# Fitting a minibinder to a BMC domain

An isoleucine stands out from a helix of our target, a BMC domain-containing protein, offering a greasy side chain next to two acidic ones. Our 75-residue minibinder began with two helices laid around it.

Target sequence: MTQEALGLVETRGLVAAIEAADSMVKAADVTLVGSEKIGSGLVTIMVRGDVGAVKAATEVGAQAAGKLGELVAVHVIPRPHGDVEKILPQA

Starting binder: MSKVKKLLRIIAKIIEDSDEDTDDYSDIYSHVYDIIADRDPELAERFESKIRALSSGGKVTKDELVKALRELADE

Structure prediction before any mutation:
């Protein structure tokens, strides 16, 4: 696995989650690596790519999520530790 | 796997994991159709065809939507 940056956008609301995923991959050259539901409508969308692309994608995804539902959190990890890759969802 | 196929699989997972109050996903179907059509109108036509084959009612259910998306991603 590469040591690309990791971006996470956590949303509440089904439409917000779907739109965040679409918007992130449209906004920059990033790869969707998965989604994770925790409960109560909370869904985290995860993308990878170079740090600039991930930052651009998460900004756009966060804006989309906020307009269509609730934006809960945004995280960008520029150089994730190798152990983070072991916990990422498999597509 | 292509970016659009990954998007379809992730959207399917998001929908499958959802807990909406009703099993009427017609509005979600319309939203997803528009996402697909903006990228690839021919893919959107195939998506609609899969939905029609699975659904004959006035609504689209969660299971029909998830199945159609996963079949489309597997093409």
């Amino acid at each position: 696995m590469t040591q690309e940056a990791l971006g996470l956008v956590e949303t509440r609301g089904l439409v917000a989650a779907i739109e965040a995923a679409d918007s992130m991959v449209k906004a920059a050259d990033v790869t969707l690596v998965g989604s994770e539901k925790i409960g109560s409508g909370l869904v985290t969308i995860m993308v990878r790519g170079d740090v600039g692309a991930v930052k651009a994608a998460t900004e756009v995804g966060a804006q989309a999520a906020g307009k269509l539902g609730e934006l809960v959190a945004v995280h960008v990890i520029p150089r994730p530790h190798g152990d983070v890759e072991k916990i990422l969802p498999q597509a | 796997m292509s970016k659009v196929k990954k998007l379809l699989r992730i959207i399917a997972k998001i929908i499958e994991d959802s807990d909406e109050d009703t099993d009427d996903y017609s509005d979600i179907y319309s939203h997803v159709y528009d996402i697909i059509a903006d990228r690839d109108p021919e893919l959107a036509e195939r998506f609609e065809s899969k939905i029609r084959a699975l659904s004959s009612g006035g609504k689209v259910t969660k299971d029909e939507l998830v199945k159609a998306l996963r079949e489309l991603a597997d093409e």

That isoleucine is the target's Ile18. Its helix also carries Leu14, Val15, Glu19, Ala21, Asp22, Val25 and Lys26, and alongside runs a strand stretching from Thr31 to Lys37. Every substitution we will follow was in the binder. The structures were predicted, and each effect on binding was computed from them rather than measured.

## 1. The amino terminus

Relative to the starting design, changing methionine 1 to serine made a better predicted binder. Neither residue kept a steady contact with the target, so the contacts did not explain the gain. Ser1 was carried forward.

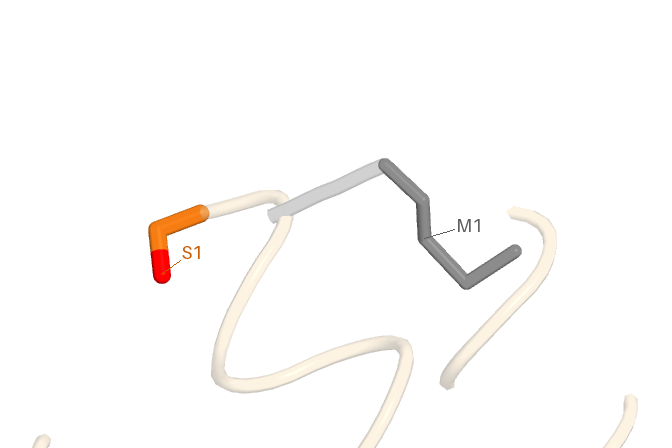
Methionine 1 (gray, old binder overlaid on the new pose) to serine (orange), with no target residue, blue in these close-ups, near enough to draw. The close-ups each come from a single predicted structure, whose polar contacts are dashed; the discussion ignores those that don't recur across predictions.

## 2. Positions 7, 28 and 38

With leucine 7 changed to arginine, isoleucine 28 to leucine and aspartate 38 to proline, predicted binding was far worse than for the best design so far. Leu7 had rested on the target's Ala21, Asp22 and Leu32, Ile28 on its Leu14, and Asp38 had paired with its Lys26. No reliable pose emerged. A charge in a greasy spot or a proline in a helix could each have been responsible.

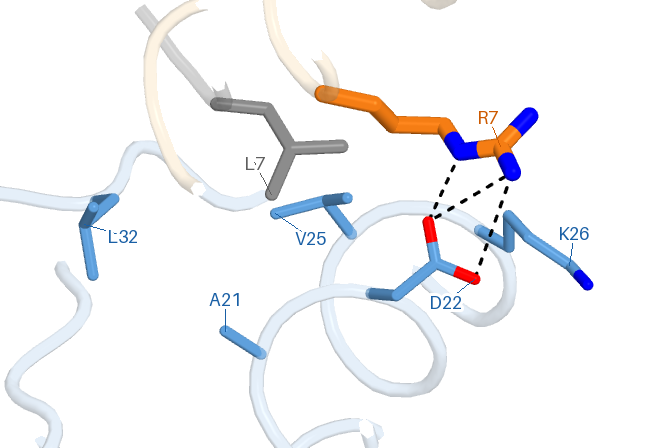
Leucine 7 to arginine, with target Ala21, Asp22, Val25, Lys26 and Leu32.

## 3. Positions 6, 14 and 39

Changing lysine 6 to methionine, isoleucine 14 to lysine and arginine 39 to tyrosine was expected to lower affinity sharply. Lys14 hydrogen-bonded to the target's Ser35 and Thr44 but gave up isoleucine's packing on Ala17, Ile18 and Ile45. Met6 moved from target Thr31 to Leu32 and Ala91, while Tyr39 replaced a salt bridge to target Asp22 with a hydrogen bond. Neighbouring contacts along the first helix also disappeared, suggesting that it sat less well.

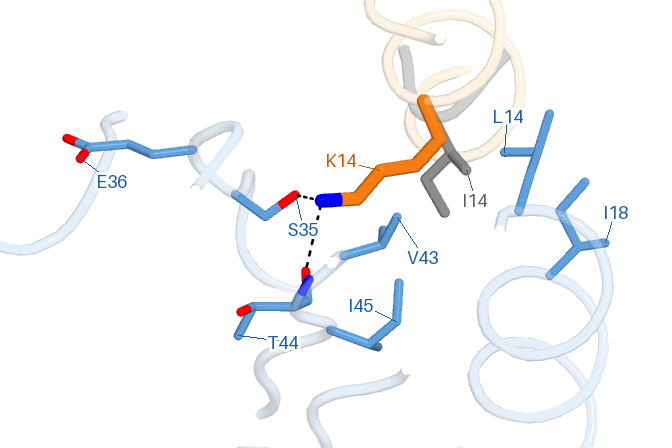
Isoleucine 14 to lysine, with target Ile18, Ser35, Val43, Thr44 and Ile45.

## 4. Positions 31, 33 and 39

Upon changing histidine 31 to phenylalanine, tyrosine 33 to arginine and arginine 39 to histidine, the complex was predicted to form more readily. His31 had touched the target's Val15 and hydrogen-bonded to its Glu19. Phe31 lost that bond but spread across Val15, Ile18, Glu19 and Leu68, a mostly nonpolar patch suited to an aromatic ring. His39 held target Asp22 by a hydrogen bond instead of a salt bridge, and position 33 had no steady contact before or after. The ring was a plausible contributor, though never isolated. All three substitutions were kept.

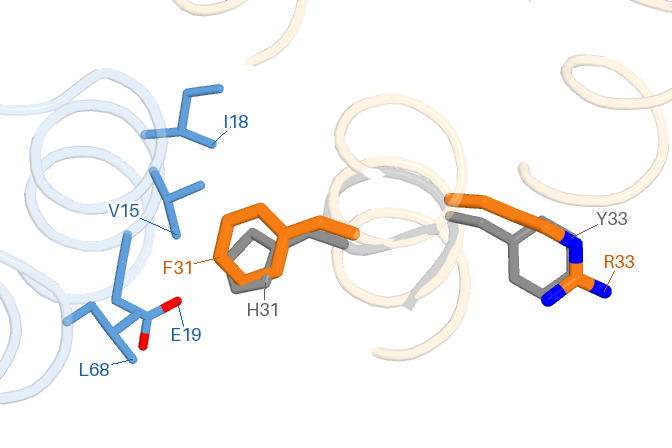
Histidine 31 to phenylalanine and tyrosine 33 to arginine, with target Val15, Ile18, Glu19 and Leu68.

## 5. Position 11

Once isoleucine 11 became arginine, binding was expected to fall far below the best design so far. The isoleucine had lain against target Ile18. Arginine instead formed a salt bridge with target Asp22, close to the like charge of Lys26, and the binder's Leu7 slid off target Ala21 and Leu32. Apparently the ion pair could not repay the lost packing.

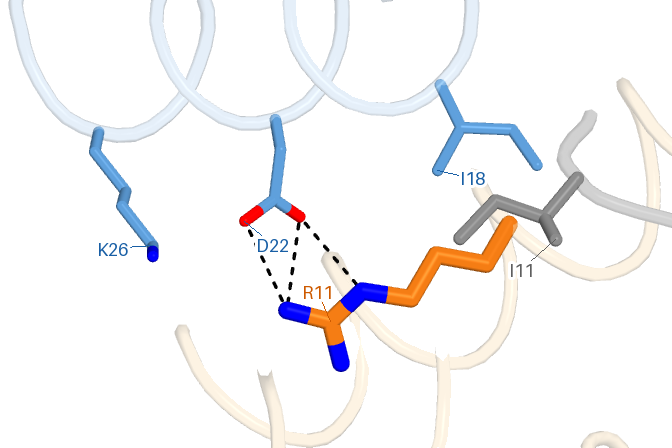
Isoleucine 11 to arginine, with target Ile18, Asp22 and Lys26.

## 6. Position 13

Changing lysine 13 to tryptophan made a far poorer predicted binder. Lysine had hydrogen-bonded to the backbone of target Ser35, whereas tryptophan only grazed Gly34 and Ser35. This stretch of strand seemed to suit a slender donor better than a bulky ring.

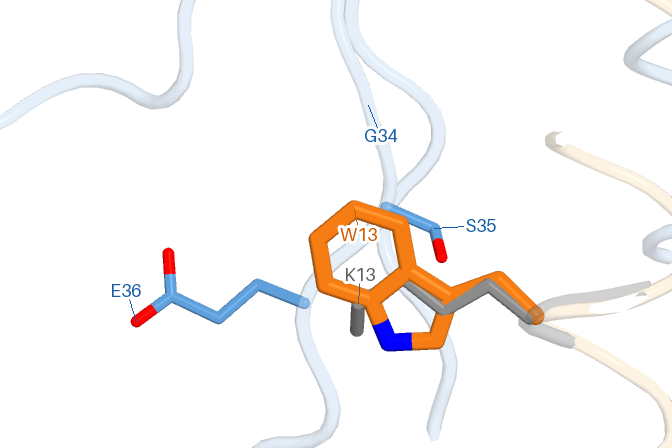
Lysine 13 to tryptophan, with target Gly34, Ser35 and Glu36.

## 7. Positions 3, 10 and 14

With lysine 3 changed to isoleucine, isoleucine 10 to threonine and isoleucine 14 to alanine, predicted binding was better. Lys3 had by then been only skimming the target, whereas Ile3 settled on its Val25. Thr10 preserved the packing on target Leu32 and Gly34. Ala14 surrendered contacts with target Ala17, Ile18 and Ile45 but gained a backbone hydrogen bond to Ser35, and the binder's Lys13 now paired with target Glu36. Perhaps smaller side chains let the helix approach the strand, although no single substitution could take the credit. All three went forward.

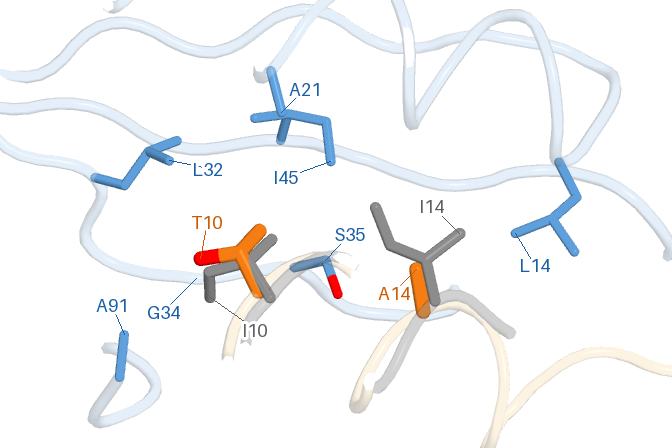
Isoleucine 10 to threonine and isoleucine 14 to alanine, with target Leu32, Gly34, Ser35 and Ile45.

## 8. Position 35

Changing isoleucine 35 to phenylalanine was expected to lower affinity greatly. Isoleucine had leaned on target Asp22, and with phenylalanine the binder could not be placed with confidence. The ring may have been too large to sit against that helix.

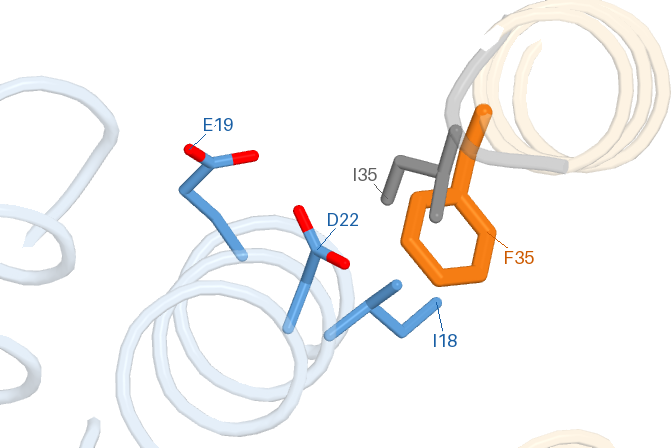
Isoleucine 35 to phenylalanine, with target Ile18, Glu19 and Asp22.

## 9. Position 7

Upon changing leucine 7 to phenylalanine, the complex was predicted to form less readily. Both residues touched the target's Ala21, Asp22 and Leu32, so the contacts alone gave no explanation. A flat ring may simply have fitted less snugly.

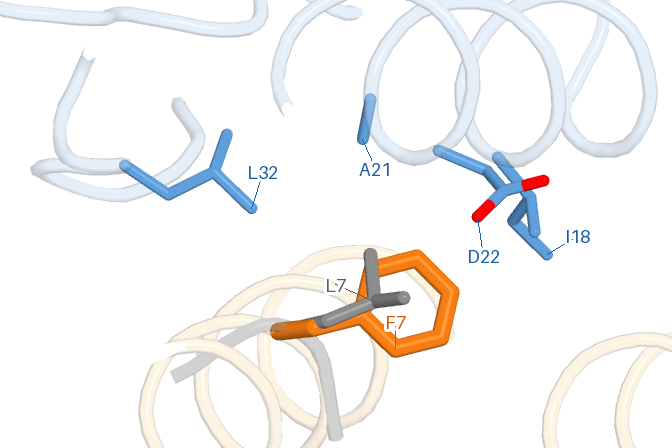
Leucine 7 to phenylalanine, with target Ile18, Ala21, Asp22 and Leu32.

## 10. Positions 6, 13 and 32

Once lysine 6, lysine 13 and valine 32 each became arginine, binding was expected to decrease steeply. The lysines had engaged the target's strand, at Thr31 and at Ser35 and Glu36 respectively, while Val32 had touched its Ile18. With no trustworthy pose, we could only suspect the most drastic change, a large charged side chain facing Ile18.

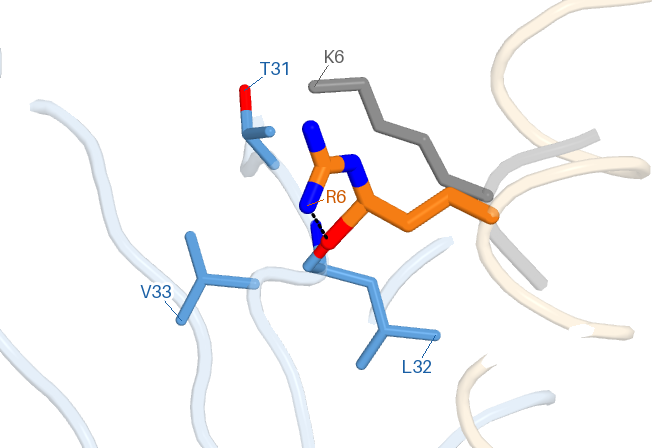
Lysine 6 to arginine, with target Thr31, Leu32 and Val33.

## 11. Position 7

Relative to the best design so far, changing leucine 7 to glutamine made a far poorer predicted binder. The pose shifted, leaving Gln7 brushing target Val15, away from Ala21 and Leu32. The binder's Ile3, Thr10 and Ala14 lost contacts too. Since glutamine is similar in size but polar, leucine's hydrophobicity probably helped anchor the helix.

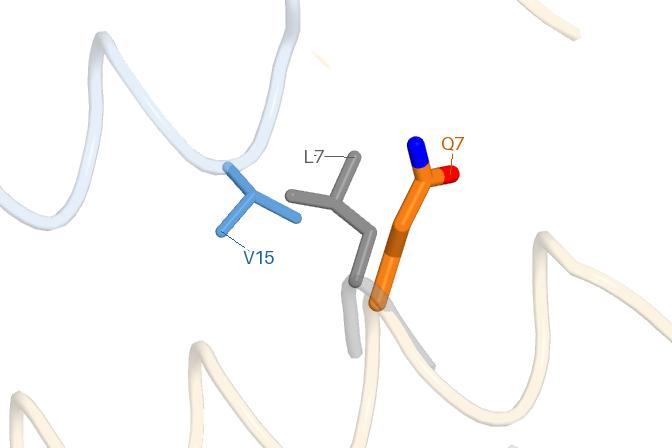
Leucine 7 to glutamine near target Val15, with the old binder overlaid on the new pose.

## 12. Positions 7, 17 and 31

With leucine 7 changed to alanine, aspartate 17 to glutamate and phenylalanine 31 to leucine, predicted binding was much worse, and no dependable pose remained. Asp17 had lain against target Lys37, near the like charge of Glu36, and glutamate kept that charge. The other substitutions shrank the side chains covering target Leu32 and Val15, plausibly weakening both helices' hold.

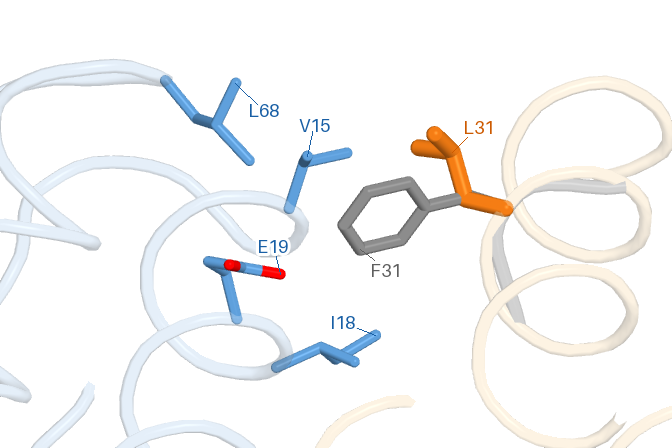
Phenylalanine 31 to leucine, overlaid on the earlier pose, with target Val15, Ile18, Glu19 and Leu68.

## 13. Positions 11, 32 and 38

Changing isoleucine 11 to valine, valine 32 to lysine and aspartate 38 to isoleucine was expected to cost a great deal of affinity. The binder's position became uncertain. Two of these substitutions altered residues packed on target Ile18, and the third removed the charge that had paired with its Lys26. Their effects could not be separated.

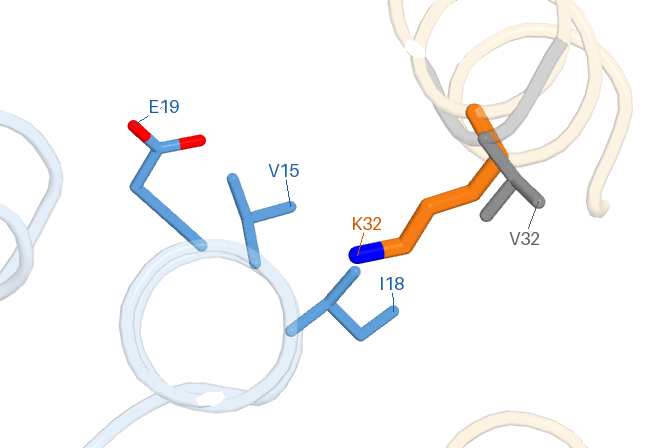
Valine 32 to lysine, overlaid on the earlier pose, with target Val15, Ile18 and Glu19.

## 14. Positions 13, 31 and 44

Upon changing lysine 13 to aspartate, phenylalanine 31 to leucine and alanine 44 to glycine, the complex was predicted to form far less readily. Asp13 lost the bonds to target Ser35 and Glu36, as one might expect of an acid facing another acid, and Ala14's backbone bond went too. Leu31 still reached target Val15 and Ile18, but not Glu19 or Leu68. Position 44 made no steady contact, although glycine could have loosened its helix.

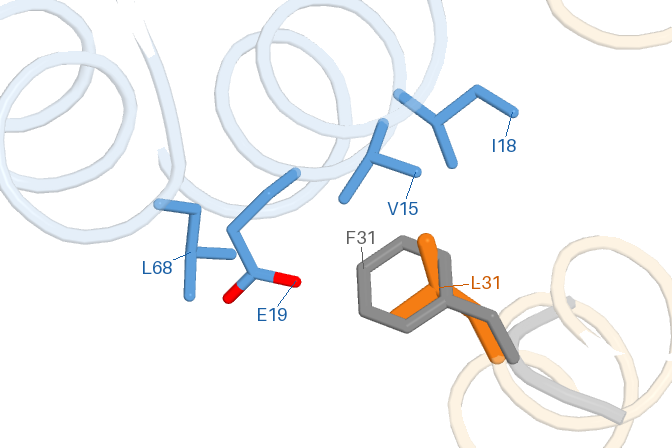
Phenylalanine 31 to leucine, with target Val15, Ile18, Glu19 and Leu68.

## 15. Position 11

Once isoleucine 11 became lysine, binding was expected to drop far below the best design so far, and no convincing pose was found. As with arginine, a positive charge had replaced a nonpolar partner of target Ile18, which appeared to favor hydrocarbon here.

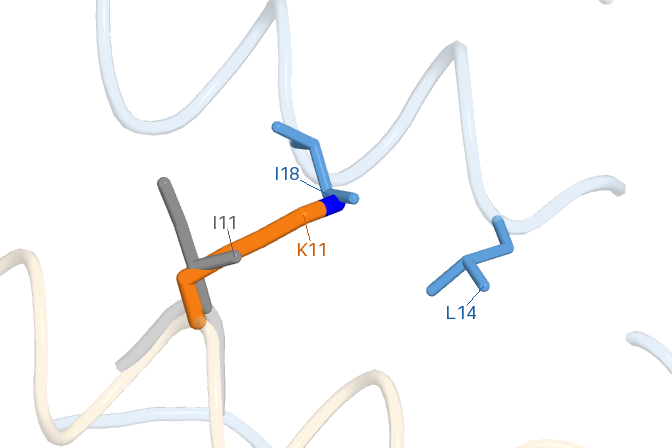
Isoleucine 11 to lysine, overlaid on the earlier pose, with target Leu14 and Ile18.

## 16. Positions 9, 13 and 18

Changing arginine 9 to tyrosine, lysine 13 to arginine and serine 18 to leucine made a much poorer predicted binder. Position 9 stayed without a steady contact. Leu18 packed on the target's Leu14, Gly41 and Val43, where serine had hardly reached Leu14. However, Arg13 kept only the salt bridge to target Glu36, losing the Ser35 backbone bond, and the binder's Asp19 parted from target Lys37. Those losses may have outweighed the added packing.

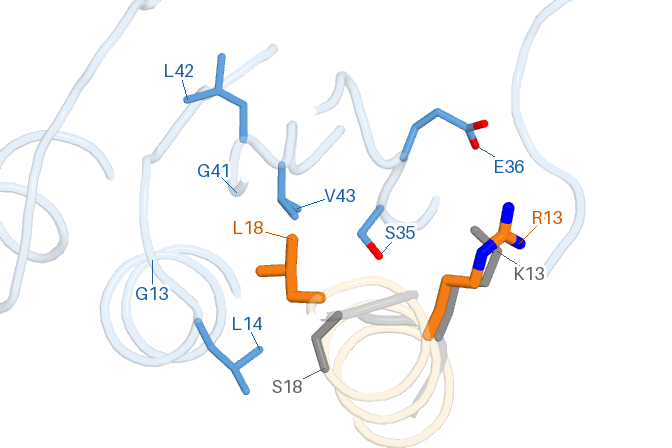
Serine 18 to leucine and lysine 13 to arginine, with target Leu14, Ser35, Glu36, Gly41 and Val43.

## 17. Position 7

With leucine 7 changed to methionine, predicted binding was worse. Methionine kept target Asp22 and Leu32 but missed Ala21. Like phenylalanine, it cost less than glutamine, suggesting that this spot favored hydrophobicity first and leucine's branched shape second.

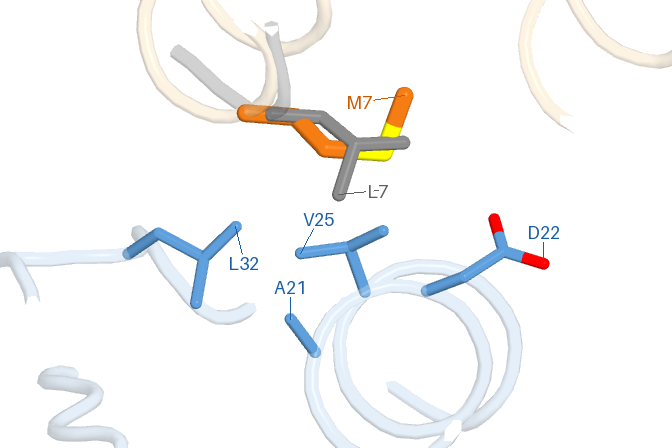
Leucine 7 to methionine, with target Ala21, Asp22, Val25 and Leu32.

## What this target wants

The best design overall was variant 7, carrying Ser1, Ile3, Thr10, Ala14, Phe31, Arg33 and His39. It was predicted to bind far better than the starting design, with a confidently modelled interface.

Final binder: SSIVKKLLRTIAKAIEDSDEDTDDYSDIYSFVRDIIADHDPELAERFESKIRALSSGGKVTKDELVKALRELADE

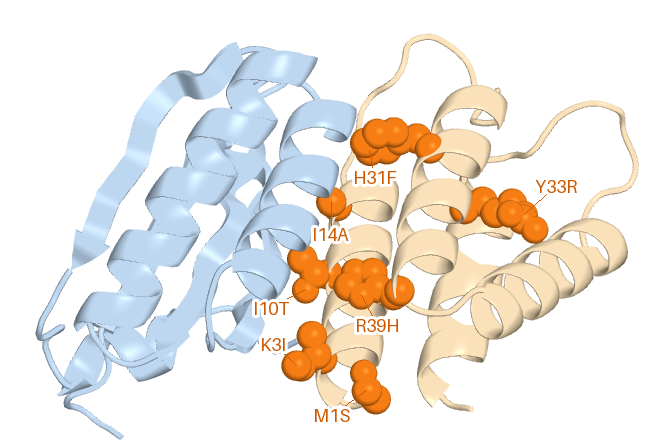
The final complex, with the target pale blue, the binder pale orange and side chains differing from the start as orange spheres.

The predictions favored a nonpolar core, with binder Leu7 against target Ala21 and Leu32, binder Ile11 and Val32 against target Ile18, and binder Ile35 beside target Asp22. Improvements also accompanied Phe31 over target Val15 and Leu68, Ile3 on target Val25, and small residues at positions 10 and 14, though these all arrived in groups.

Around that core, they favored binder Lys13 reaching the target's Ser35 backbone and Glu36. The best design also paired binder Asp19 with target Lys37, Asp38 with target Lys26, and His39 with target Asp22. The clearest things to avoid were a positive charge at position 11, a polar side chain at 7, and bulky rings at 13 or 35. Even hydrophobic replacements for Leu7 were predicted to bind less well.